# Side-chain choices in a minibinder for a phage tail assembly protein

The starting design is a 92-residue helical minibinder that lies with its first and fourth helices against a phage tail assembly protein from Eubacteriales. All structures and binding outcomes here are computational estimates, and none has been measured.

Target: MQKIKINGKEYNISFNFGVIKRVTKECNCTTPEMIAKLSEGDLDIISSVLYHGIKPNHPDFEQKEVDALSLVELFASFNTIGQLMNNSMPKADTSKKTPKKKK

Starting design: SRIMDAARVYFQVVFNINIYKGGGITLKQSQDFLRRHLKLLQDAEQLFLDIAAGKGKKDLADAKKLNLSKAEAQIFADMVRDQGGKVDDVLN

Modelled complex:
């Protein structure tokens, strides 16, 4: 869980399985497609991550607050988004990734 | 717009370096990606510098539509330049 500032207010943002589930459902994509879209800088997926990452921690948070993000605030949030995704991704090593996360 | 393309490139670089530092990708994977985006990041920095200096009729019109001031463009140029330093650290 990390902190992010939106419209001058500080919010707690997290990225867990529940957030992944809601983002993939909203964006009608798979989890690998979500990661690919993030790696491509897709603003719709970034918007979905911001909303669904904050909403569970702040029940009164609304999509319009994400939509009203200034370009400056969006830029400032990028490092936070990267750190959140990093904590949720499997670790790489000098060899290949494992074939399955659940095994 | 070129401004939104620049924002996208900036995010791609930020995201890549964060994932690398957290062990989500290998050093080689990060370096290959960053080499492919280095010119685009440099172009993004120059775009924001040009806007801050009042240069480029098309880009200034786009900035107005996005409510991006000259002062904010300078902030973005500085942020992109700082990220370029982090790219250099990963490449070396």
């Amino acid at each position: 869980m990390q902190k992010i500032k939106i419209n001058g207010k500080e919010y707690n943002i997290s990225f867990n399985f529940g957030v992944i589930k809601r983002v993939t459902k909203e964006c009608n994509c798979t989890t690998p497609e979500m990661i690919a879209k993030l790696s491509e800088g897709d603003l719709d997926i970034i918007s979905s991550v911001l909303y669904h990452g904050i909403k569970p921690n702040h029940p009164d948070f609304e999509q319009k607050e994400v939509d009203a993000l200034s370009l400056v605030e969006l830029f400032a949030s990028f490092n936070t988004i990267g750190q959140l995704m990093n904590n949720s991704m499997p670790k790489a090593d000098t060899s290949k990734k494992t074939p399955k996360k659940k095994k | 717009s070129r401004i939104m393309d620049a924002a996208r490139v900036y995010f791609q670089v930020v995201f890549n370096i964060n994932i690398y530092k957290g062990g989500g990708i290998t050093l080689k994977q990060s370096q290959d990606f960053l080499r492919r985006h280095l010119k685009l990041l440099q172009d993004a920095e120059q775009l924001f510098l040009d806007i801050a200096a009042g240069k480029g009729k098309k880009d200034l019109a786009d900035a107005k539509k996005l409510n991006l001031s000259k002062a904010e463009a300078q902030i973005f140029a500085d942020m992109v330049r700082d990220q370029g330093g982090k790219v250099d650290d990963v490449l070396n």

From binder helix 1, F11 and F15 reach a hydrophobic patch that includes target L38, F78 and M85. Binder A7, Y10, F48, F76 and M79 surround target F75, with F76 also covering target L71 and V72. Each mutant is made from the best design so far, and its mutations, always in the binder, carry forward only if it ranks better.

## R8Y

What happens when tyrosine replaces arginine in helix 1?

The mutant ranks about the same. R8 lies against target E40 and G41, whereas Y8 meets target L43. Trading an acidic neighbour for a hydrophobic one appears to be an even exchange.

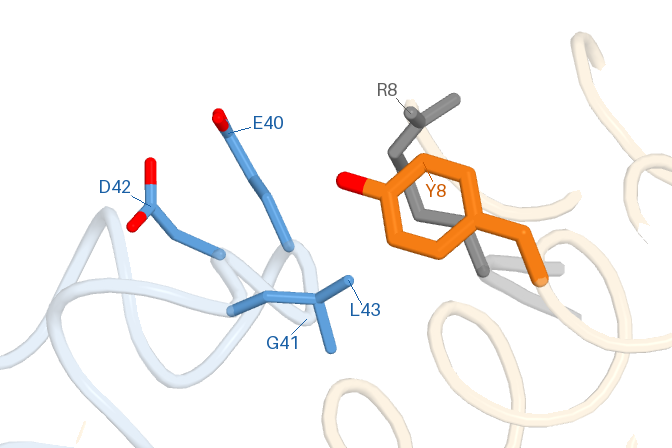
R8Y beside target E40, G41 and L43, with the old side chain gray, the new one orange and target residues blue. Throughout, dashed lines are the polar contacts of just the one model drawn; the text counts only contacts that most of the models share.

## F11A and G24M

How does the design fare with a ring removed and a loop side chain added?

Its rank hardly moves. F11 touches target L38, G41, I46, F78 and I81, while A11 keeps only F78. The binder shifts and M24 reaches target I35 and M89, possibly offsetting that loss.

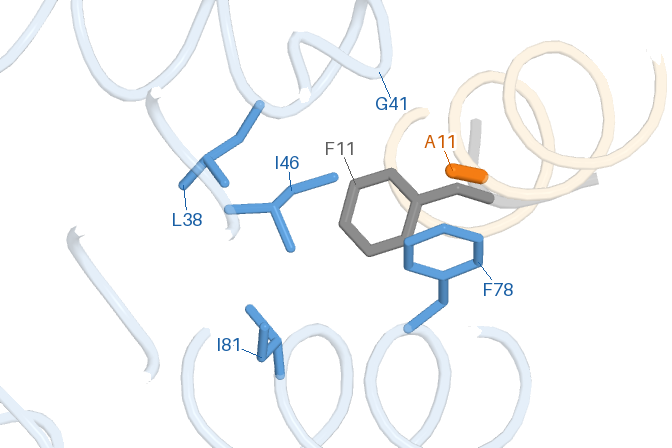
F11A among target L38, I46, F78 and I81.

## Q12M and F76Y

What comes of making position 12 less polar and position 76 more so?

The pair ranks level with the start. M12 stays against target E40 but loses glutamine's hydrogen bond to the target S39 backbone. Y76 keeps the ring's contacts and bonds to the backbone of target V72, so the effects may cancel.

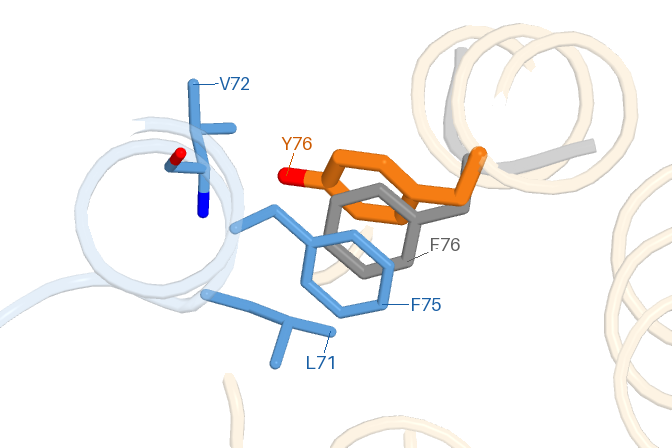
F76Y beside target L71, V72 and F75.

## F11K and Q12H

How do lysine and histidine do side by side in helix 1?

They rank worse, and the binder cannot be placed reliably, leaving its new contacts unknown. Lysine may bring a charge into the hydrophobic patch, while histidine may disturb the bond to target S39.

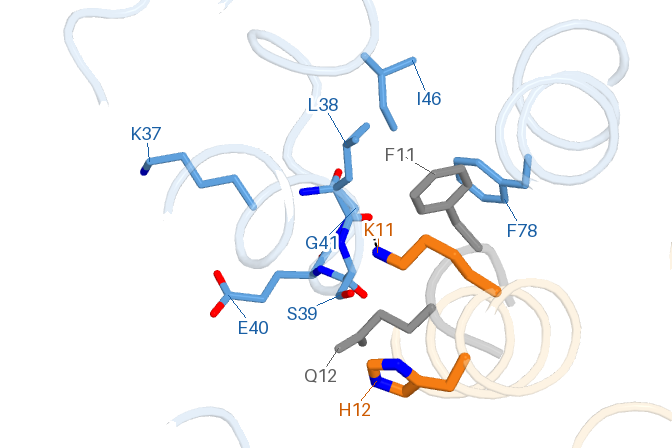
F11K and Q12H near target L38, S39, E40 and F78.

## A7F and F15Q

What if helix 1 gains a ring at one site and loses one at another?

This mutant ranks far worse, with no dependable model of the complex. F7 could crowd target F75, which alanine already touches. Polar Q15 could also be a poor substitute for a ring against target L38 and M85.

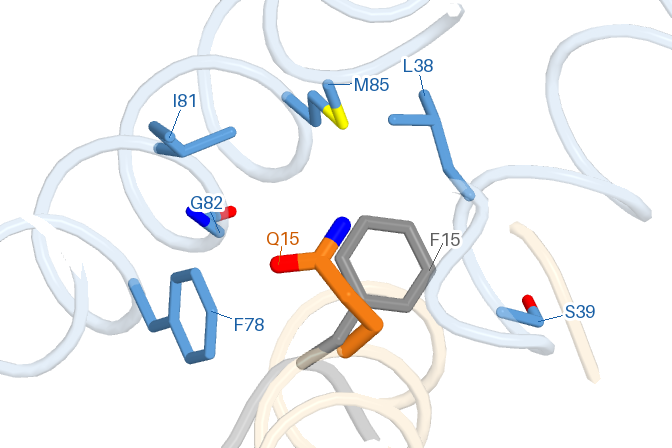
F15Q among target L38, S39, F78 and M85.

## F15A and G23I

Where does a smaller residue 15 with a branched residue 23 rank?

It ranks worse, and its placement is uncertain. Alanine probably leaves target L38 and M85 less covered. Isoleucine may also restrict the loop where flexible G23 makes a backbone hydrogen bond with target A92.

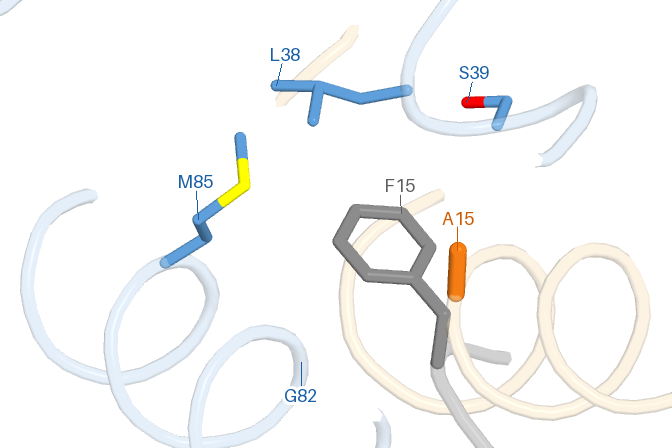
F15A beside target L38, S39 and M85.

## A7W and G23D

What follows from tryptophan in helix 1 and aspartate in the loop?

The design ranks worse. Without a trustworthy structure, the cause is conjecture: tryptophan may be too large beside target F75, or aspartate may unsettle the loop's bond to target A92.

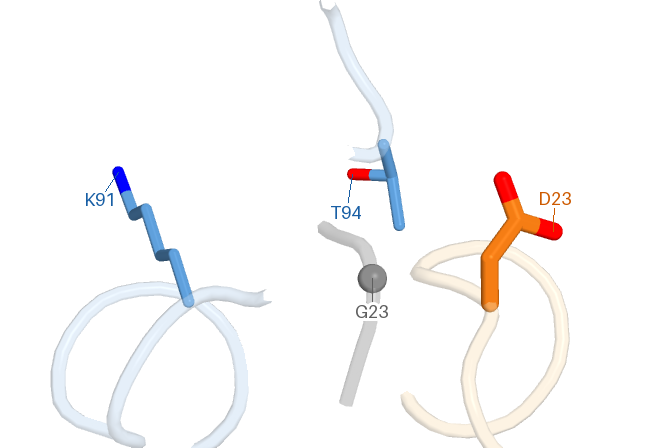
G23D near target K91 and T94.

## F11A and G23Y

How does alanine at 11 do when paired with tyrosine at 23?

The mutant ranks better and becomes the best design so far. A11 again touches only target F78. In place of glycine's bond to target A92, Y23 rests against target I35, M85 and M89 and hydrogen-bonds to the M85 backbone. The binder shifts, Y10 gains a bond to target N79, and Q12 moves its bond from the backbone of target S39 to that of E40.

An aromatic ring plausibly suits these methionines, though neither mutation is tested alone.

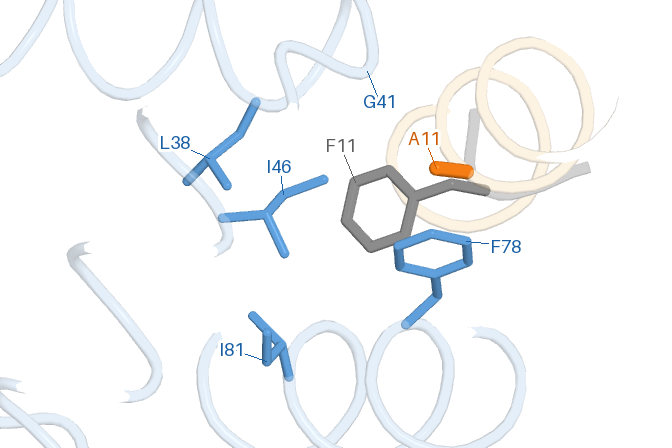
F11A with target L38, G41, I46, F78 and I81.

## M4F and Y10D

What do phenylalanine at 4 and aspartate at 10 do to this design?

Together they rank far worse, leaving the binding geometry unresolved. M4 only grazes the target, but Y10 lies against target F75 and F78 and bonds to N79. A short, charged aspartate is unlikely to do both jobs.

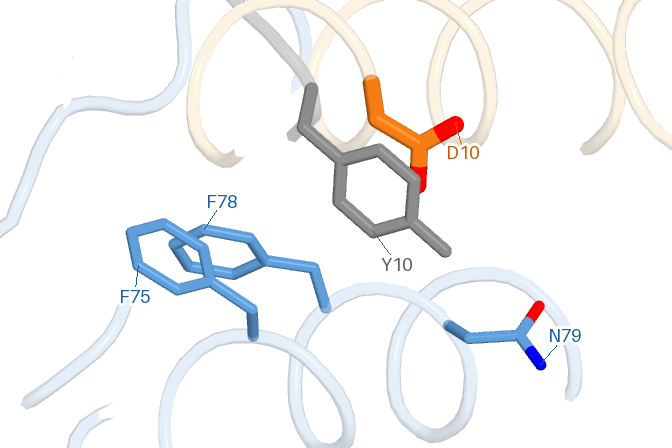
Y10D beside target F75, F78 and N79.

## Q12H and Q83L

What is the effect of replacing these glutamines?

The result ranks worse. H12 bonds to the backbone of target S39 instead of E40, and L83 makes no lasting contact where Q83 brushes target N79. Binder Y23 also loses its bond to target M85, which may contribute.

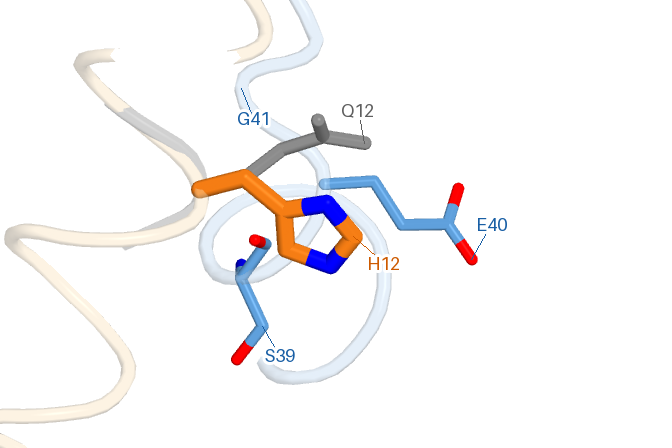
Q12H near target S39, E40 and G41.

## I19M and E72P

How do methionine in helix 1 and proline in helix 4 fare?

They rank far worse, and no clear arrangement emerges. Beforehand, I19 touches target M85 and E72 touches target V72. Proline lacks a backbone hydrogen-bond donor and could distort helix 4, but this pair cannot separate the two effects.

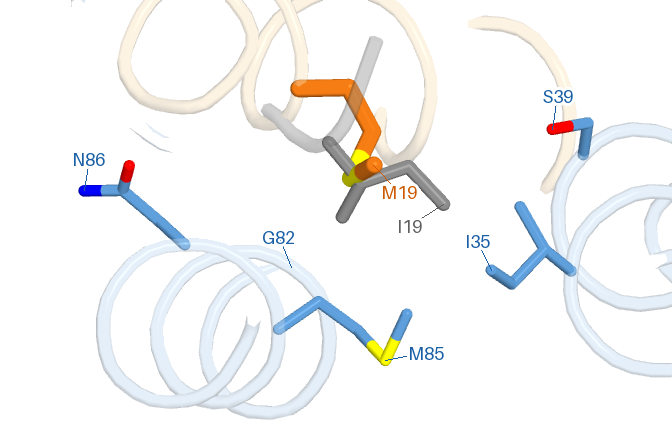
I19M among target I35, S39, M85 and N86.

## Q12Y and F48Y

What happens with tyrosine at both 12 and 48?

The mutant ranks far worse and cannot be positioned with confidence. Y12 may forfeit the bond to target E40, while Y48 may push a hydroxyl into the hydrophobic cluster around target F75.

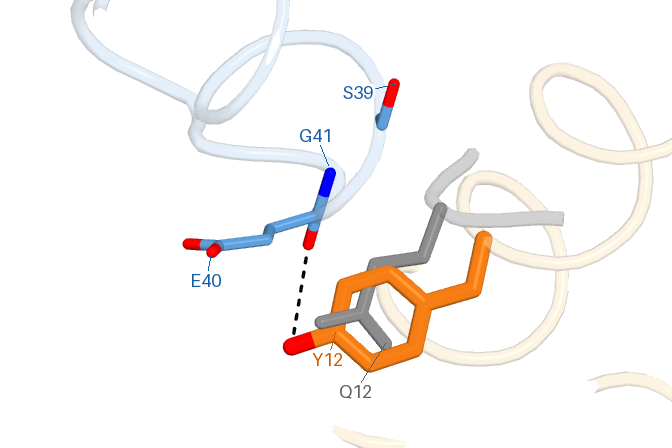
Q12Y beside target S39, E40 and G41.

## Y10W and F33Y

How does the design respond to enlarging two aromatic residues?

It ranks far worse, with no reliable new contacts to inspect. F33 scarcely reaches target S39, whereas Y10 has close contacts and a hydrogen bond at stake. That makes Y10W the likelier cause, though F33Y could affect the fold.

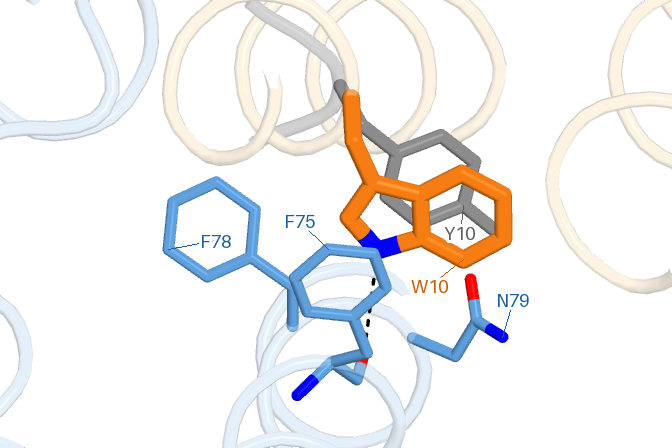
Y10W near target F75, F78 and N79.

## V14H and I19Y

What if rings replace two branched side chains in helix 1?

This pair ranks far worse, and its fit is undetermined. V14 sits at the edge of target F78 and N79, and I19 against target M85. Bulkier, more polar groups may keep the helix from lying close.

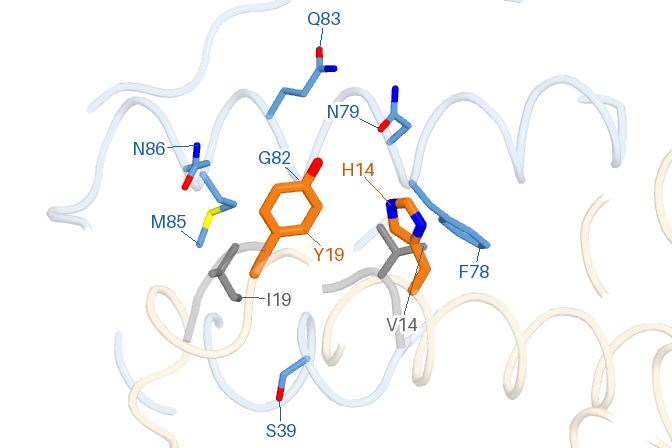
V14H and I19Y with target F78, N79, G82 and M85.

## I19M and G24M

Where do methionines at both 19 and 24 leave the design?

It ranks far better and is now the best design so far. M19 keeps isoleucine's contact with target M85 and adds target I35 and L38. M24 reaches target I35 and M89, where glycine has no stable contact. As the binder shifts, F15 regains target M85, while Y23 leaves target I35 and M85.

Flexible, nonpolar chains seem to suit this patch. Each mutation has appeared in another pair without a gain, so the benefit probably depends on context.

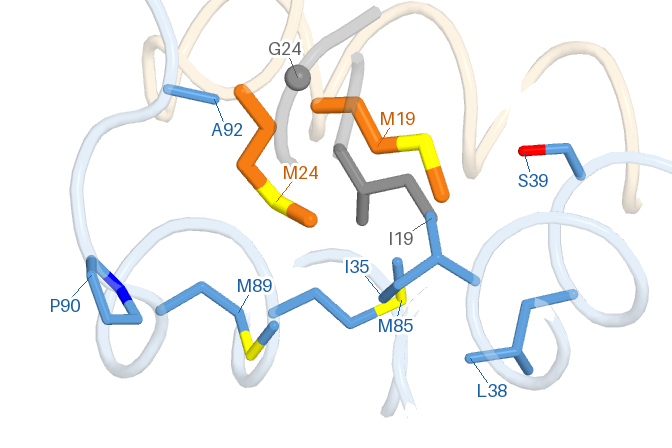
I19M and G24M among target I35, L38, M85 and M89.

## N18M and L68F

What about methionine at 18 with phenylalanine at 68?

The mutant ranks far worse. M18 keeps target G82 but loses N86, a polar partner that may prefer asparagine. F68 touches target L71 as leucine does, and binder F15 loses target M85. These modest changes do not fully explain so large a drop.

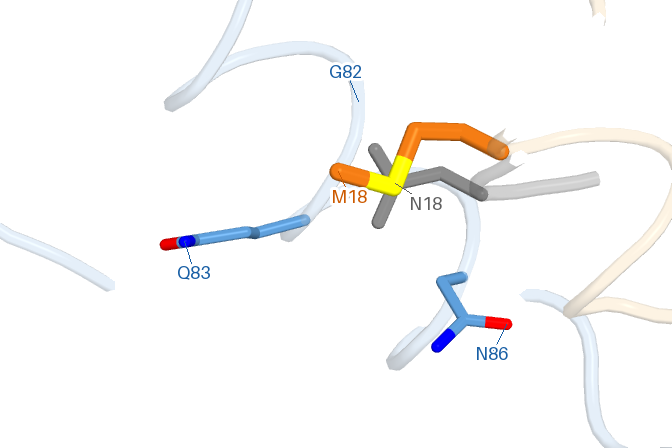
N18M beside target G82, Q83 and N86.

## Y10W

How does tryptophan at 10 do as a single mutation?

Alone, it ranks far worse. W10 still meets target F75 and F78, but the hydrogen bond to target N79 disappears, as does the contact between binder F15 and target M85. Tyrosine's hydroxyl and narrower shape appear to matter beyond simply supplying a ring.

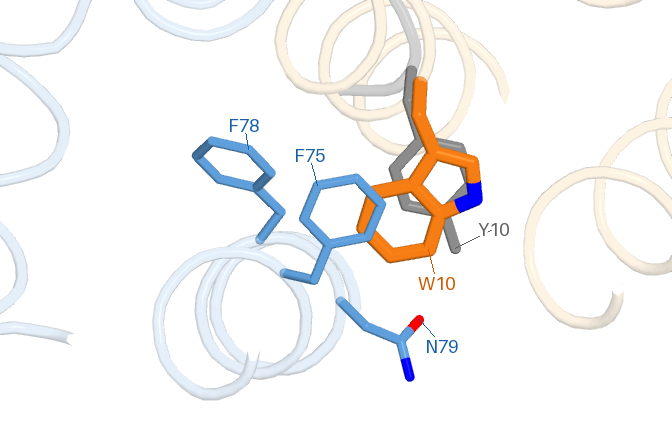
Y10W with target F75, F78 and N79.

## F76L

What does exchanging a ring for leucine in helix 4 do?

The mutant ranks better and takes over as the best design so far. L76 retains target L71, V72 and F75. Binder I3, I75 and M79 gain contacts with target L71, V72 and A76, respectively, although M19 loses target I35. The smaller side chain may let its neighbours settle closer.

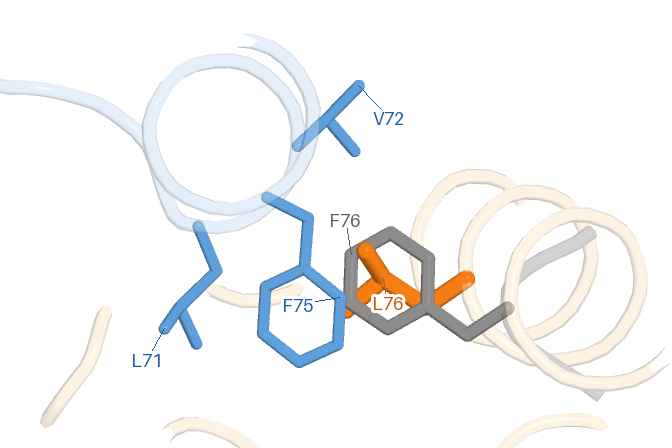
F76L beside target L71, V72 and F75.

## L76K

And what if that leucine becomes lysine?

The design ranks far worse. K76 keeps target F75 but loses target L71 and V72, and binder I3 also parts from L71. A charged group seems ill-suited to this hydrophobic surface.

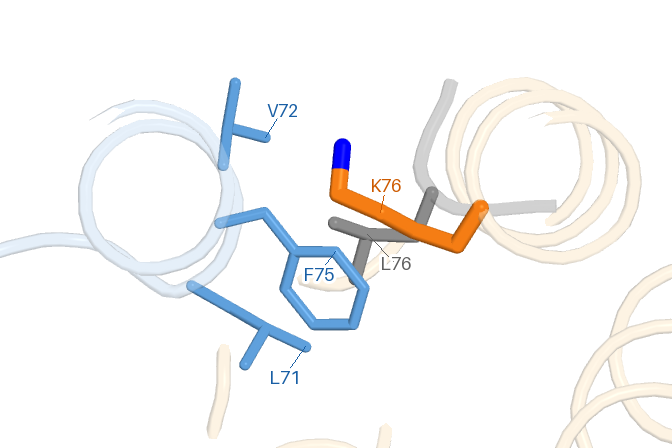
L76K near target L71, V72 and F75.

## What this target wants from a binder

The best design overall carries F11A, I19M, G23Y, G24M and F76L. It ranks far better than the start, and its interface is predicted with confidence.

Final design: SRIMDAARVYAQVVFNINMYKGYMITLKQSQDFLRRHLKLLQDAEQLFLDIAAGKGKKDLADAKKLNLSKAEAQILADMVRDQGGKVDDVLN

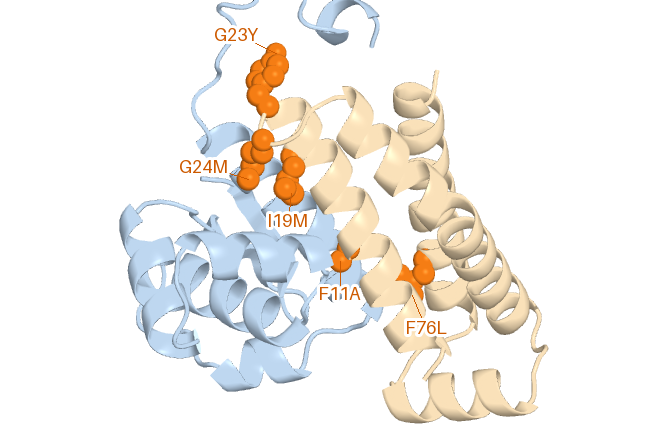
The final complex, with the target pale blue, the binder pale orange and side chains that differ from the start as orange spheres.

The predictions favor hydrophobic cover over two regions. Around target L71, V72 and F75, leucine at binder position 76 does better than phenylalanine, supported by A7, F48 and M79. Across target I35, L38, M85 and M89, the preferred combination is aromatic F15 with flexible M19 and M24. Binder position 11 can be as small as alanine in a design with Y23, which ends up against target K91.

The favored polar residues are binder Y10, joining ring contacts to a hydrogen bond with target N79, Q12, bonding to the target E40 backbone, and N18, beside target N86.

The predictions most directly disfavor tryptophan at binder position 10 and lysine at 76. Paired mutations also suggest, less firmly, avoiding bulk at 7 and 14, charge at 10 and 11, rings at 12 and 19, loss of the ring at 15, and proline in helix 4.